Designing a minibinder against 15-hydroxyprostaglandin dehydrogenase

A lysine sits on a loop of the target, 15-hydroxyprostaglandin dehydrogenase [NAD(+)] from Aculeata, offering both a charged tip and a long hydrocarbon stem. Nearby lie a threonine-rich loop and a helix bearing small alanine and serine side chains. Our 77-residue minibinder is modelled against this site. Every structure and binding outcome here comes from computation, not experiment.

Target sequence: MSIEGKIALITGGANGIGFCTARKLLRNGAKAVALLDLGDSGGESAAADLNNEFGKDRAIFIVCDVSKSEQLKESFKKIIDTYESLDILVNIAGIMDDADWEIMVDVNYKGIVQATILGLHTMGRYKGGNGGTIVNMSSVAGLEGIPIAPIYGGTQYAIVGFTQSLKHYHEKTGIRMLTICPGLTTTAMAARFMSSKEHAMDLLDEETAAAAMASMQKQPPEHVATAIIQLIEHGKNGAIFVIENNQPAYAVEVPSYSTLKVPI

Starting binder: SLRERIYNVLRDTAENLPVRELTPEEEKALEKELMEKAGLSKKEAWAAASWYSFMAGGGDPDFSVEQVVDDWLATIR

A model of the two together, with the target as the first chain:
Amino acid sequence: MSIEGKIALITGGANGIGFCTARKLLRNGAKAVALLDLGDSGGESAAADLNNEFGKDRAIFIVCDVSKSEQLKESFKKIIDTYESLDILVNIAGIMDDADWEIMVDVNYKGIVQATILGLHTMGRYKGGNGGTIVNMSSVAGLEGIPIAPIYGGTQYAIVGFTQSLKHYHEKTGIRMLTICPGLTTTAMAARFMSSKEHAMDLLDEETAAAAMASMQKQPPEHVATAIIQLIEHGKNGAIFVIENNQPAYAVEVPSYSTLKVPI
Amino acid sequence: SLRERIYNVLRDTAENLPVRELTPEEEKALEKELMEKAGLSKKEAWAAASWYSFMAGGGDPDFSVEQVVDDWLATIR
């Protein structure tokens, strides 16, 4: 898919990977980006920075808590009222907090489901739309269990399963369902989790945390945004890209469960 | 202000070393300075030093001590 002239909506767009993705979309010729984030996220300044770099009317900020269905509906309405179309939805909003797990489920899973349904209704050919692309952010923790944050890992697995299930409807919707799975990335979300034990389950001990971190290399959010652009431009429907350890992105497939059988 | 005291300690560390993940010795030294010069508790100083080391270690070309301090303070408030 060419990014030139496209309208993109990014949840979690004020900071980190979301902001870097919005900037790269504009750098690759997107007509406009809409940043969805919380009211205290600095999203107005983020949009202003993009407009300063790329020219006026290239970025807008919309206050939105993705866990609140009415706020999401209003946000999508505002995008359509402003631009008359939507081509690319990038769902990046998320938190990592196994101690406050109910809110994390509401943001990471309910939020992505709600935004995706609105995206399907807005862009889907079966609803009179032109098709498009939805990128759902999971994690390497959605592909393999993560002992430091089991509940977070569960939300990430759910995103992979949800996105993979929707790929079967590409002929009907004209929408590619894509997944990005980052490794350890230097974002406020990750730093918050790593700098305090208060956000982990109480069973987590120092030995387990150290062992999990020993094999992971940090990477900047711009590195992840590069992989998201590659995925939008070149990803086949149902593609899963992994971007980790500051290395180039690679594609993976979820194996059929019957190929994994073992004797009972 | 607390923000200014934390910012000054972290800025001095970043100006004296390449932007990168800190060694254990460097983290302990930063914790001590945060307790002595910014008035943080031992727990707070550990959290702030860990936060800085994590954010500095990613090779981010947009790394900013001001943003790291602001993000950390927003997290604990």
């Amino acid at each position: 898919m060419s990014i030139e002239g496209k309208i993109a909506l990014i949840t979690g767009g004020a900071n980190g990977i979301g902001f870097c993705t919005a900037r790269k979309l504009l750098r690759n010729g997107a007509k406009a980006v809409a940043l969805l984030d919380l009211g205290d996220s600095g999203g107005e300044s983020a949009a202003a920075d993009l407009n300063n770099e790329f020219g006026k009317d290239r970025a807008i900020f919309i206050v939105c808590d993705v866990s609140k269905s009415e706020q999401l509906k209003e946000s999508f309405k505002k995008i359509i009222d402003t631009y008359e179309s939507l081509d690319i939805l990038v769902n990046i909003a998320g938190i990592m907090d196994d101690a406050d797990w109910e809110i994390m489920v509401d943001v990471n899973y309910k939020g992505i489901v709600q935004a995706t349904i609105l995206g399907l209704h807005t862009m889907g050919r079966y609803k009179g739309g032109n098709g498009g692309t939805i990128v759902n952010m999971s994690s390497v923790a959605g592909l393999e269990g993560i002992p430091i944050a089991p509940i977070y890992g569960g939300t990430q697995y759910a995103i992979v399963g949800f996105t993979q299930s929707l790929k079967h409807y590409h002929e009907k919707t004209g929408i590619r369902m894509l997944t990005i799975c980052p490794g350890l990335t230097t974002t406020a979300m990750a730093a918050r989790f790593m700098s305090s034990k208060e956000h982990a389950m109480d069973l987590l001990d120092e030995e387990t945390a150290a062992a999990a971190m020993a094999s992971m290399q940090k990477q900047p959010p711009e590195h992840v945004a590069t992989a998201i652009i590659q995925l939008i431009e070149h990803g086949k429907n149902g593609a899963i890209f992994v971007i980790e350890n500051n290395q180039p992105a690679y594609a993976v497939e979820v194996p059929s469960y019957s190929t994994l059988k073992v004797p009972i | 202000s607390l923000r200014e005291r934390i910012y000054n300690v972290l800025r001095d560390t970043a100006e004296n070393l390449p932007v990168r993940e800190l060694t254990p010795e460097e983290e302990k030294a930063l914790e001590k300075e945060l307790m002595e010069k910014a008035g943080l508790s031992k727990k707070e100083a550990w959290a702030a030093a860990s936060w800085y080391s994590f954010m500095a270690g990613g090779g981010d070309p947009d790394f900013s001590v001001e943003q790291v301090v602001d993000d950390w303070l927003a997290t604990i408030r």

Each variant mutates the working design, meaning the best binder so far, and is compared with it.

Suppose P61Y is introduced. What happens to binding?

Result: It probably weakens. The binder's loop residue Pro61 only grazes target Glu222, yet tyrosine leaves the complex without a reliable pose. Proline may help shape this loop, and it stays.

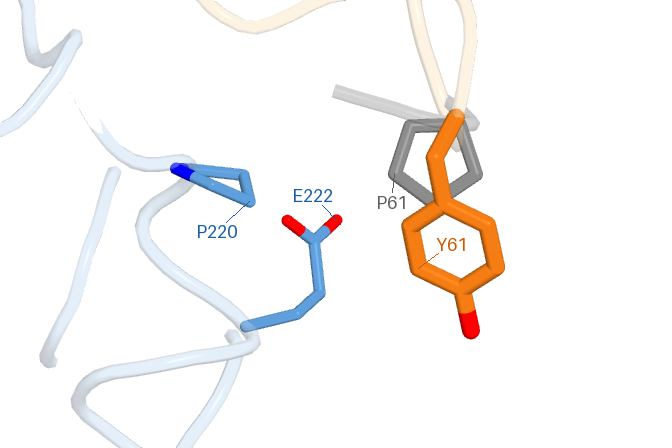
P61Y near target Pro220 and Glu222, with the old side chain gray, the new one orange and target residues blue. Dashes in these pictures mark polar contacts in a single prediction; only those that persist from model to model count as bonds in the text.

Is there any binding penalty from E21N?

Result: None is predicted, and no bonus either. The binder's loop residue Glu21 forms a salt bridge with target Lys218, and asparagine substitutes a hydrogen bond that seems to serve as well. Glu21 stays.

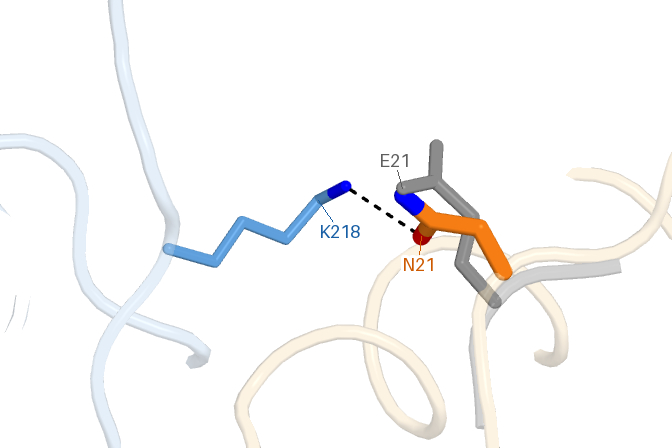
E21N beside target Lys218.

Should we worry about D60I, or welcome it?

Result: Worry, as binding is predicted to worsen sharply. The binder's loop residue Asp60 rests against target Pro220, while the isoleucine variant cannot be placed with confidence. A branched, oily side chain may suit this loop poorly, and Asp60 remains.

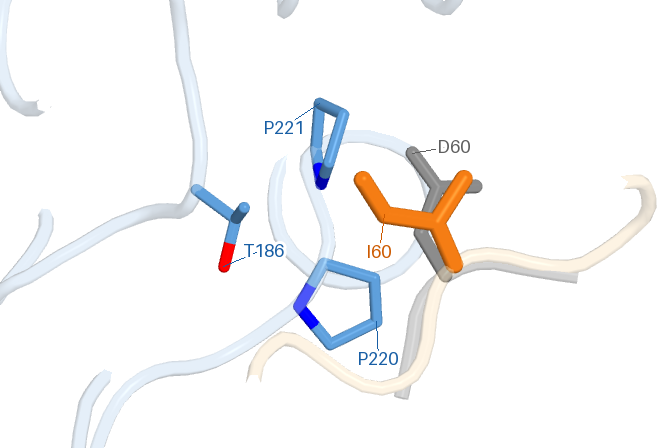
D60I with target Thr186, Pro220 and Pro221.

Does M55R leave binding better or worse?

Result: Far worse, by prediction. Met55, on the binder's third helix, lies against target Thr186, Thr187 and Ala191. Arginine yields no dependable pose, plausibly because it pushes a charge into an uncharged patch. Met55 is kept.

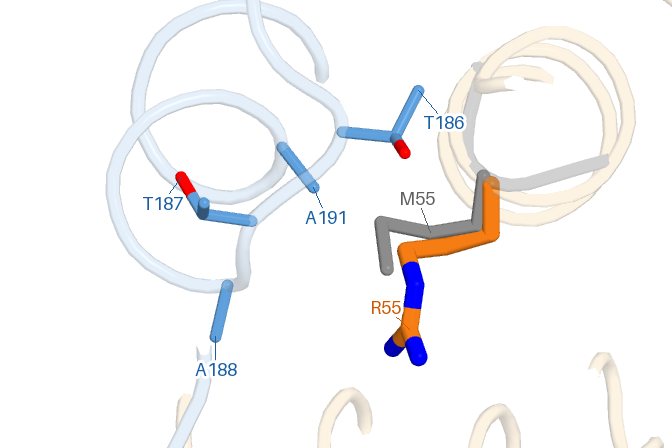
M55R laid onto the earlier design's pose, with target Thr186, Thr187, Ala188 and Ala191.

Would P18G make this a poorer binder?

Result: No, it is predicted to be a far better one. Neither proline nor glycine at this loop position makes steady contact with the target, so contacts do not explain the gain. Glycine may free a strained backbone. P18G joins the working design.

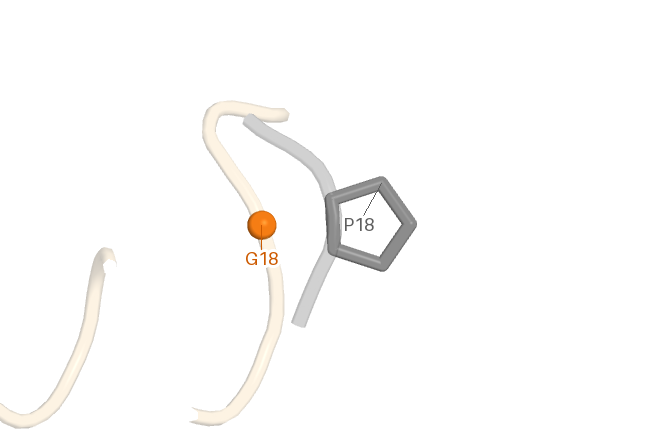
P18G, with no target residue close enough to draw.

What happens to binding if we introduce S50T?

Result: It is expected to improve. On the third helix, both serine and threonine sit against target Ser195. Threonine keeps the hydroxyl and adds a methyl group, which may make the same contact snugger. S50T carries forward.

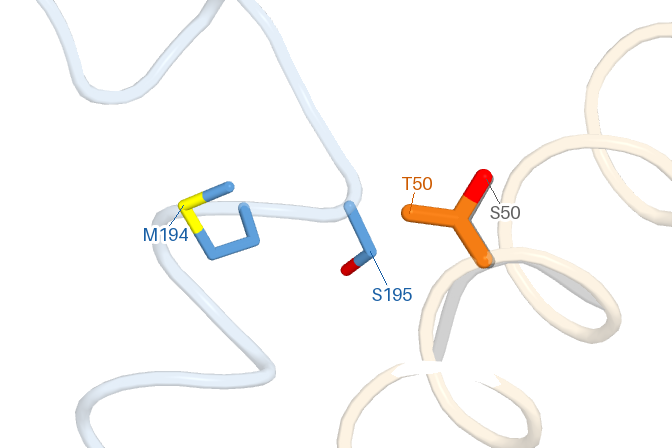
S50T beside target Met194 and Ser195.

Does A74K carry a binding penalty?

Result: No, and no predicted bonus. Ala74, on the binder's fourth helix, has no lasting target contact. Lysine reaches the backbone of target Asp40 with a hydrogen bond, but this apparently adds little, and the variant is set aside.

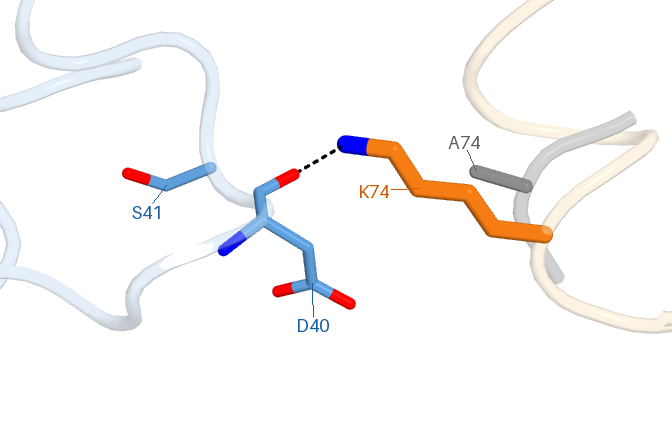
A74K near target Asp40 and Ser41.

Is G58I a concern or a help?

Result: A concern, with a large predicted loss. Gly58, on the binder's third helix, brushes target Thr186, Lys218, Gln219 and Pro220. With isoleucine the docking becomes uncertain, suggesting there is little room for a side chain. Gly58 stays.

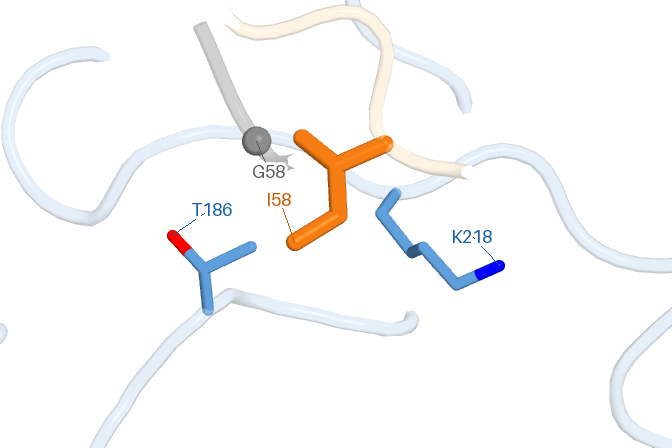
G58I with target Thr186 and Lys218.

Is binding better or worse with F54Q?

Result: Much worse in the model. Phe54, on the binder's third helix, nestles among target Leu184, Thr186, Ala190, Ala191, Met194 and Lys218. Glutamine gives no trustworthy pose, probably because a polar amide cannot replace the broad, nonpolar ring. Phe54 is retained.

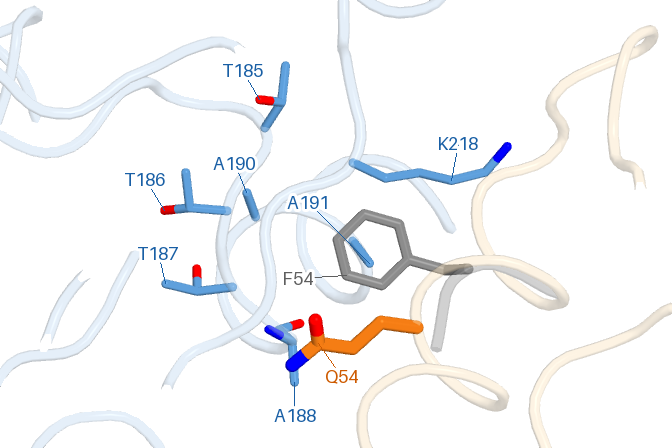
F54Q among target residues including Thr186, Ala190, Ala191 and Lys218.

Suppose W46T, T50Q and F54V are all present. Is this a poorer binder?

Result: Yes, a far poorer one by prediction. On the binder's third helix, Trp46 and Thr50 lean on target Ser195, while Phe54 covers the patch around target Ala191. The variant has no convincing pose and is dropped. Losing aromatic surface is a plausible cause, though no single mutation can be blamed.

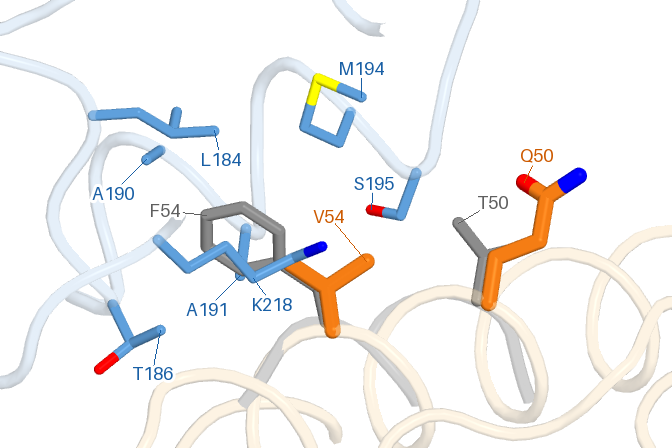
F54V and T50Q laid onto the earlier design's pose, with target residues including Leu184, Ala191, Met194 and Ser195.

Suppose we make D62Q. How does binding respond?

Result: It is predicted to weaken. The binder's loop residue Asp62 forms a salt bridge with target Arg23, despite the like charge of target Glu222 nearby. Glutamine hardly reaches that arginine. Binder Trp46 and Thr50 gain contacts with target Lys197 and Met194, respectively, but these apparently cannot repay the lost bridge. Asp62 stays.

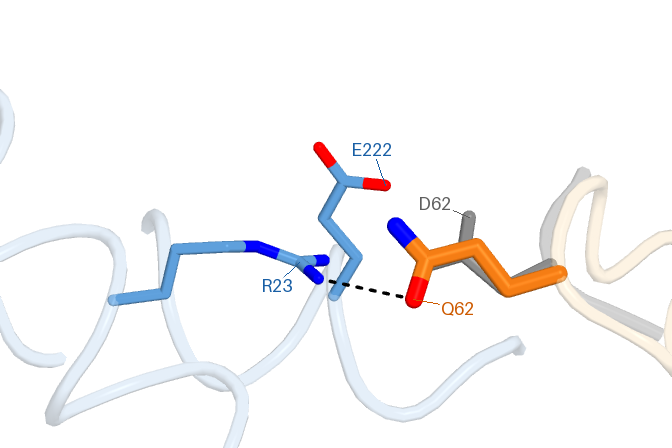
D62Q with target Arg23 and Glu222.

Any binding penalty from A47S, A74K and T75S together?

Result: None; they bring a predicted bonus. On the binder's third helix, Ala47 rests on target Ser195, and serine makes a hydrogen bond to that residue's backbone. On the fourth, Lys74 adds packing, a backbone hydrogen bond and a salt bridge with target Asp40, while Ser75 gives up threonine's contact with target Arg192. A74K alone was neutral, so the gain seems to need at least one of the other mutations. All three carry forward.

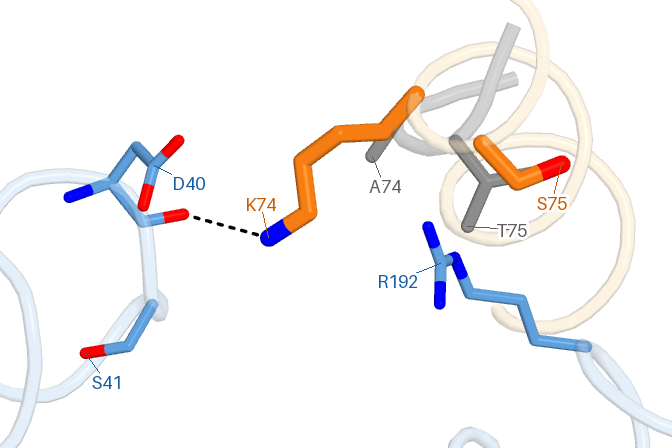
A74K and T75S with target Asp40, Ser41 and Arg192.

Should F54Y, G58N and K74R together worry us?

Result: Yes, computed binding falls steeply. Binder Phe54 and Gly58 both face target Thr186 and Lys218, and binder Lys74 holds target Asp40. The variant cannot be docked reliably and is discarded. Extra polar bulk at positions 54 and 58 may crowd the interface, but this variant cannot separate the effects.

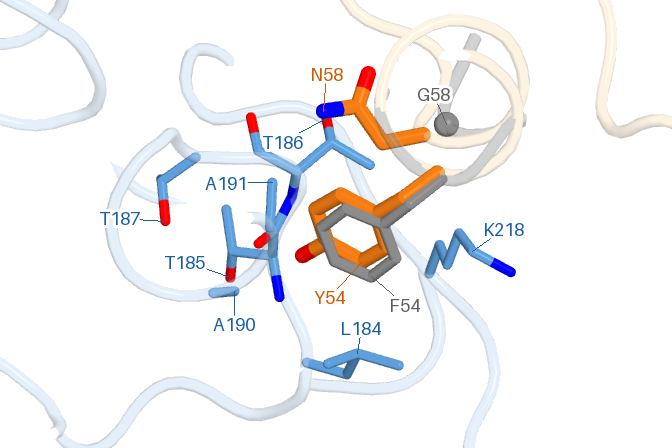
F54Y and G58N laid onto the earlier design's pose, with target residues including Leu184, Thr186, Ala191 and Lys218.

Does K74H bind better or worse than the working design?

Result: Neither; predicted binding is about equal. Histidine still touches and hydrogen-bonds to target Asp40 but lacks the salt bridge, suggesting that the bridge is dispensable. The binder keeps Lys74.

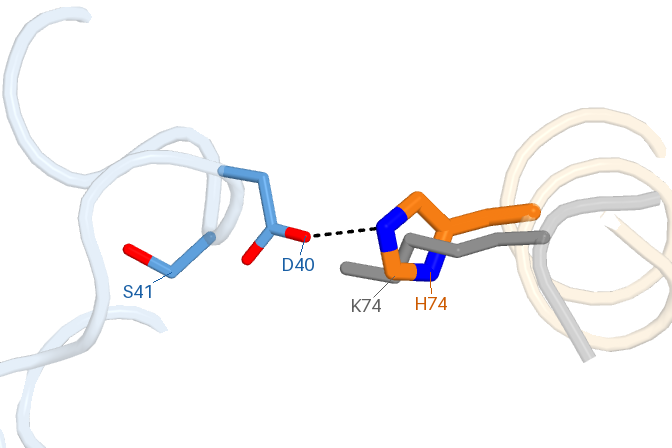
K74H beside target Asp40 and Ser41.

Would W51Q, G57W and D71I together make a poorer binder?

Result: Yes, a much poorer one in the model. Binder Trp51 spreads across target Ala188, Ala191, Arg192 and Ser195. Gly57, also on the third helix, skims target Lys218, and Asp71 on the fourth skims target Ala188. The variant's pose is uncertain, perhaps through lost ring packing, added bulk or both. None of these mutations is kept.

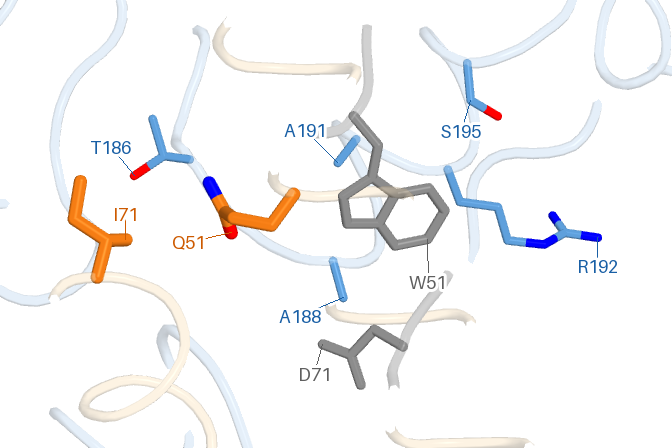
W51Q and D71I with target residues including Ala188, Ala191, Arg192 and Ser195.

What happens to binding with K74R alone?

Result: Little change is predicted. Arginine keeps only the hydrogen bond to the backbone of target Asp40, and the binder's Lys74 stays. This points to F54Y, G58N or both as the source of the earlier loss.

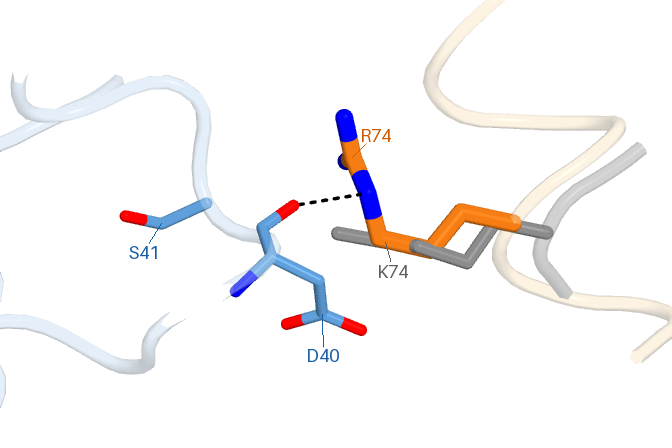
K74R beside target Asp40 and Ser41.

The best design overall carries P18G, A47S, S50T, A74K and T75S. Its modelled interface is confident, and it is predicted to bind far better than the start.

Final binder: SLRERIYNVLRDTAENLGVRELTPEEEKALEKELMEKAGLSKKEAWSAATWYSFMAGGGDPDFSVEQVVDDWLKSIR

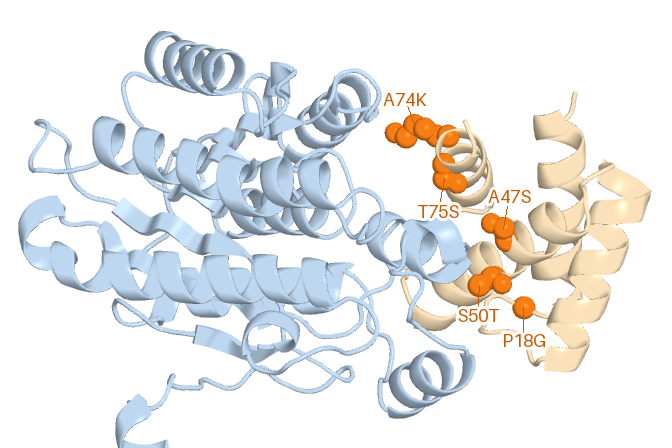
The final complex, with the target pale blue, the binder pale orange and side chains that differ from the start as orange spheres.

What does this target want? The predictions favor a binder helix that lays large nonpolar side chains over the target's Leu184 to Ser195 stretch: Phe54 and Met55, and probably Trp51 and Trp46, which were changed only in combinations. They prefer glycine at binder position 58 and threonine over serine at 50. Ser47, Lys74 and Ser75 are favored as a set.

In the binder's loops, the predictions favor Asp60, Pro61, an Asp62 paired with target Arg23, and Gly18 away from the interface. Positions 21 and 74 tolerate the polar alternatives tried. The changes to avoid are glutamine in place of the ring at 54, a positive charge at 55, bulk at 58, an oily branch at 60 and loss of the negative charge at 62.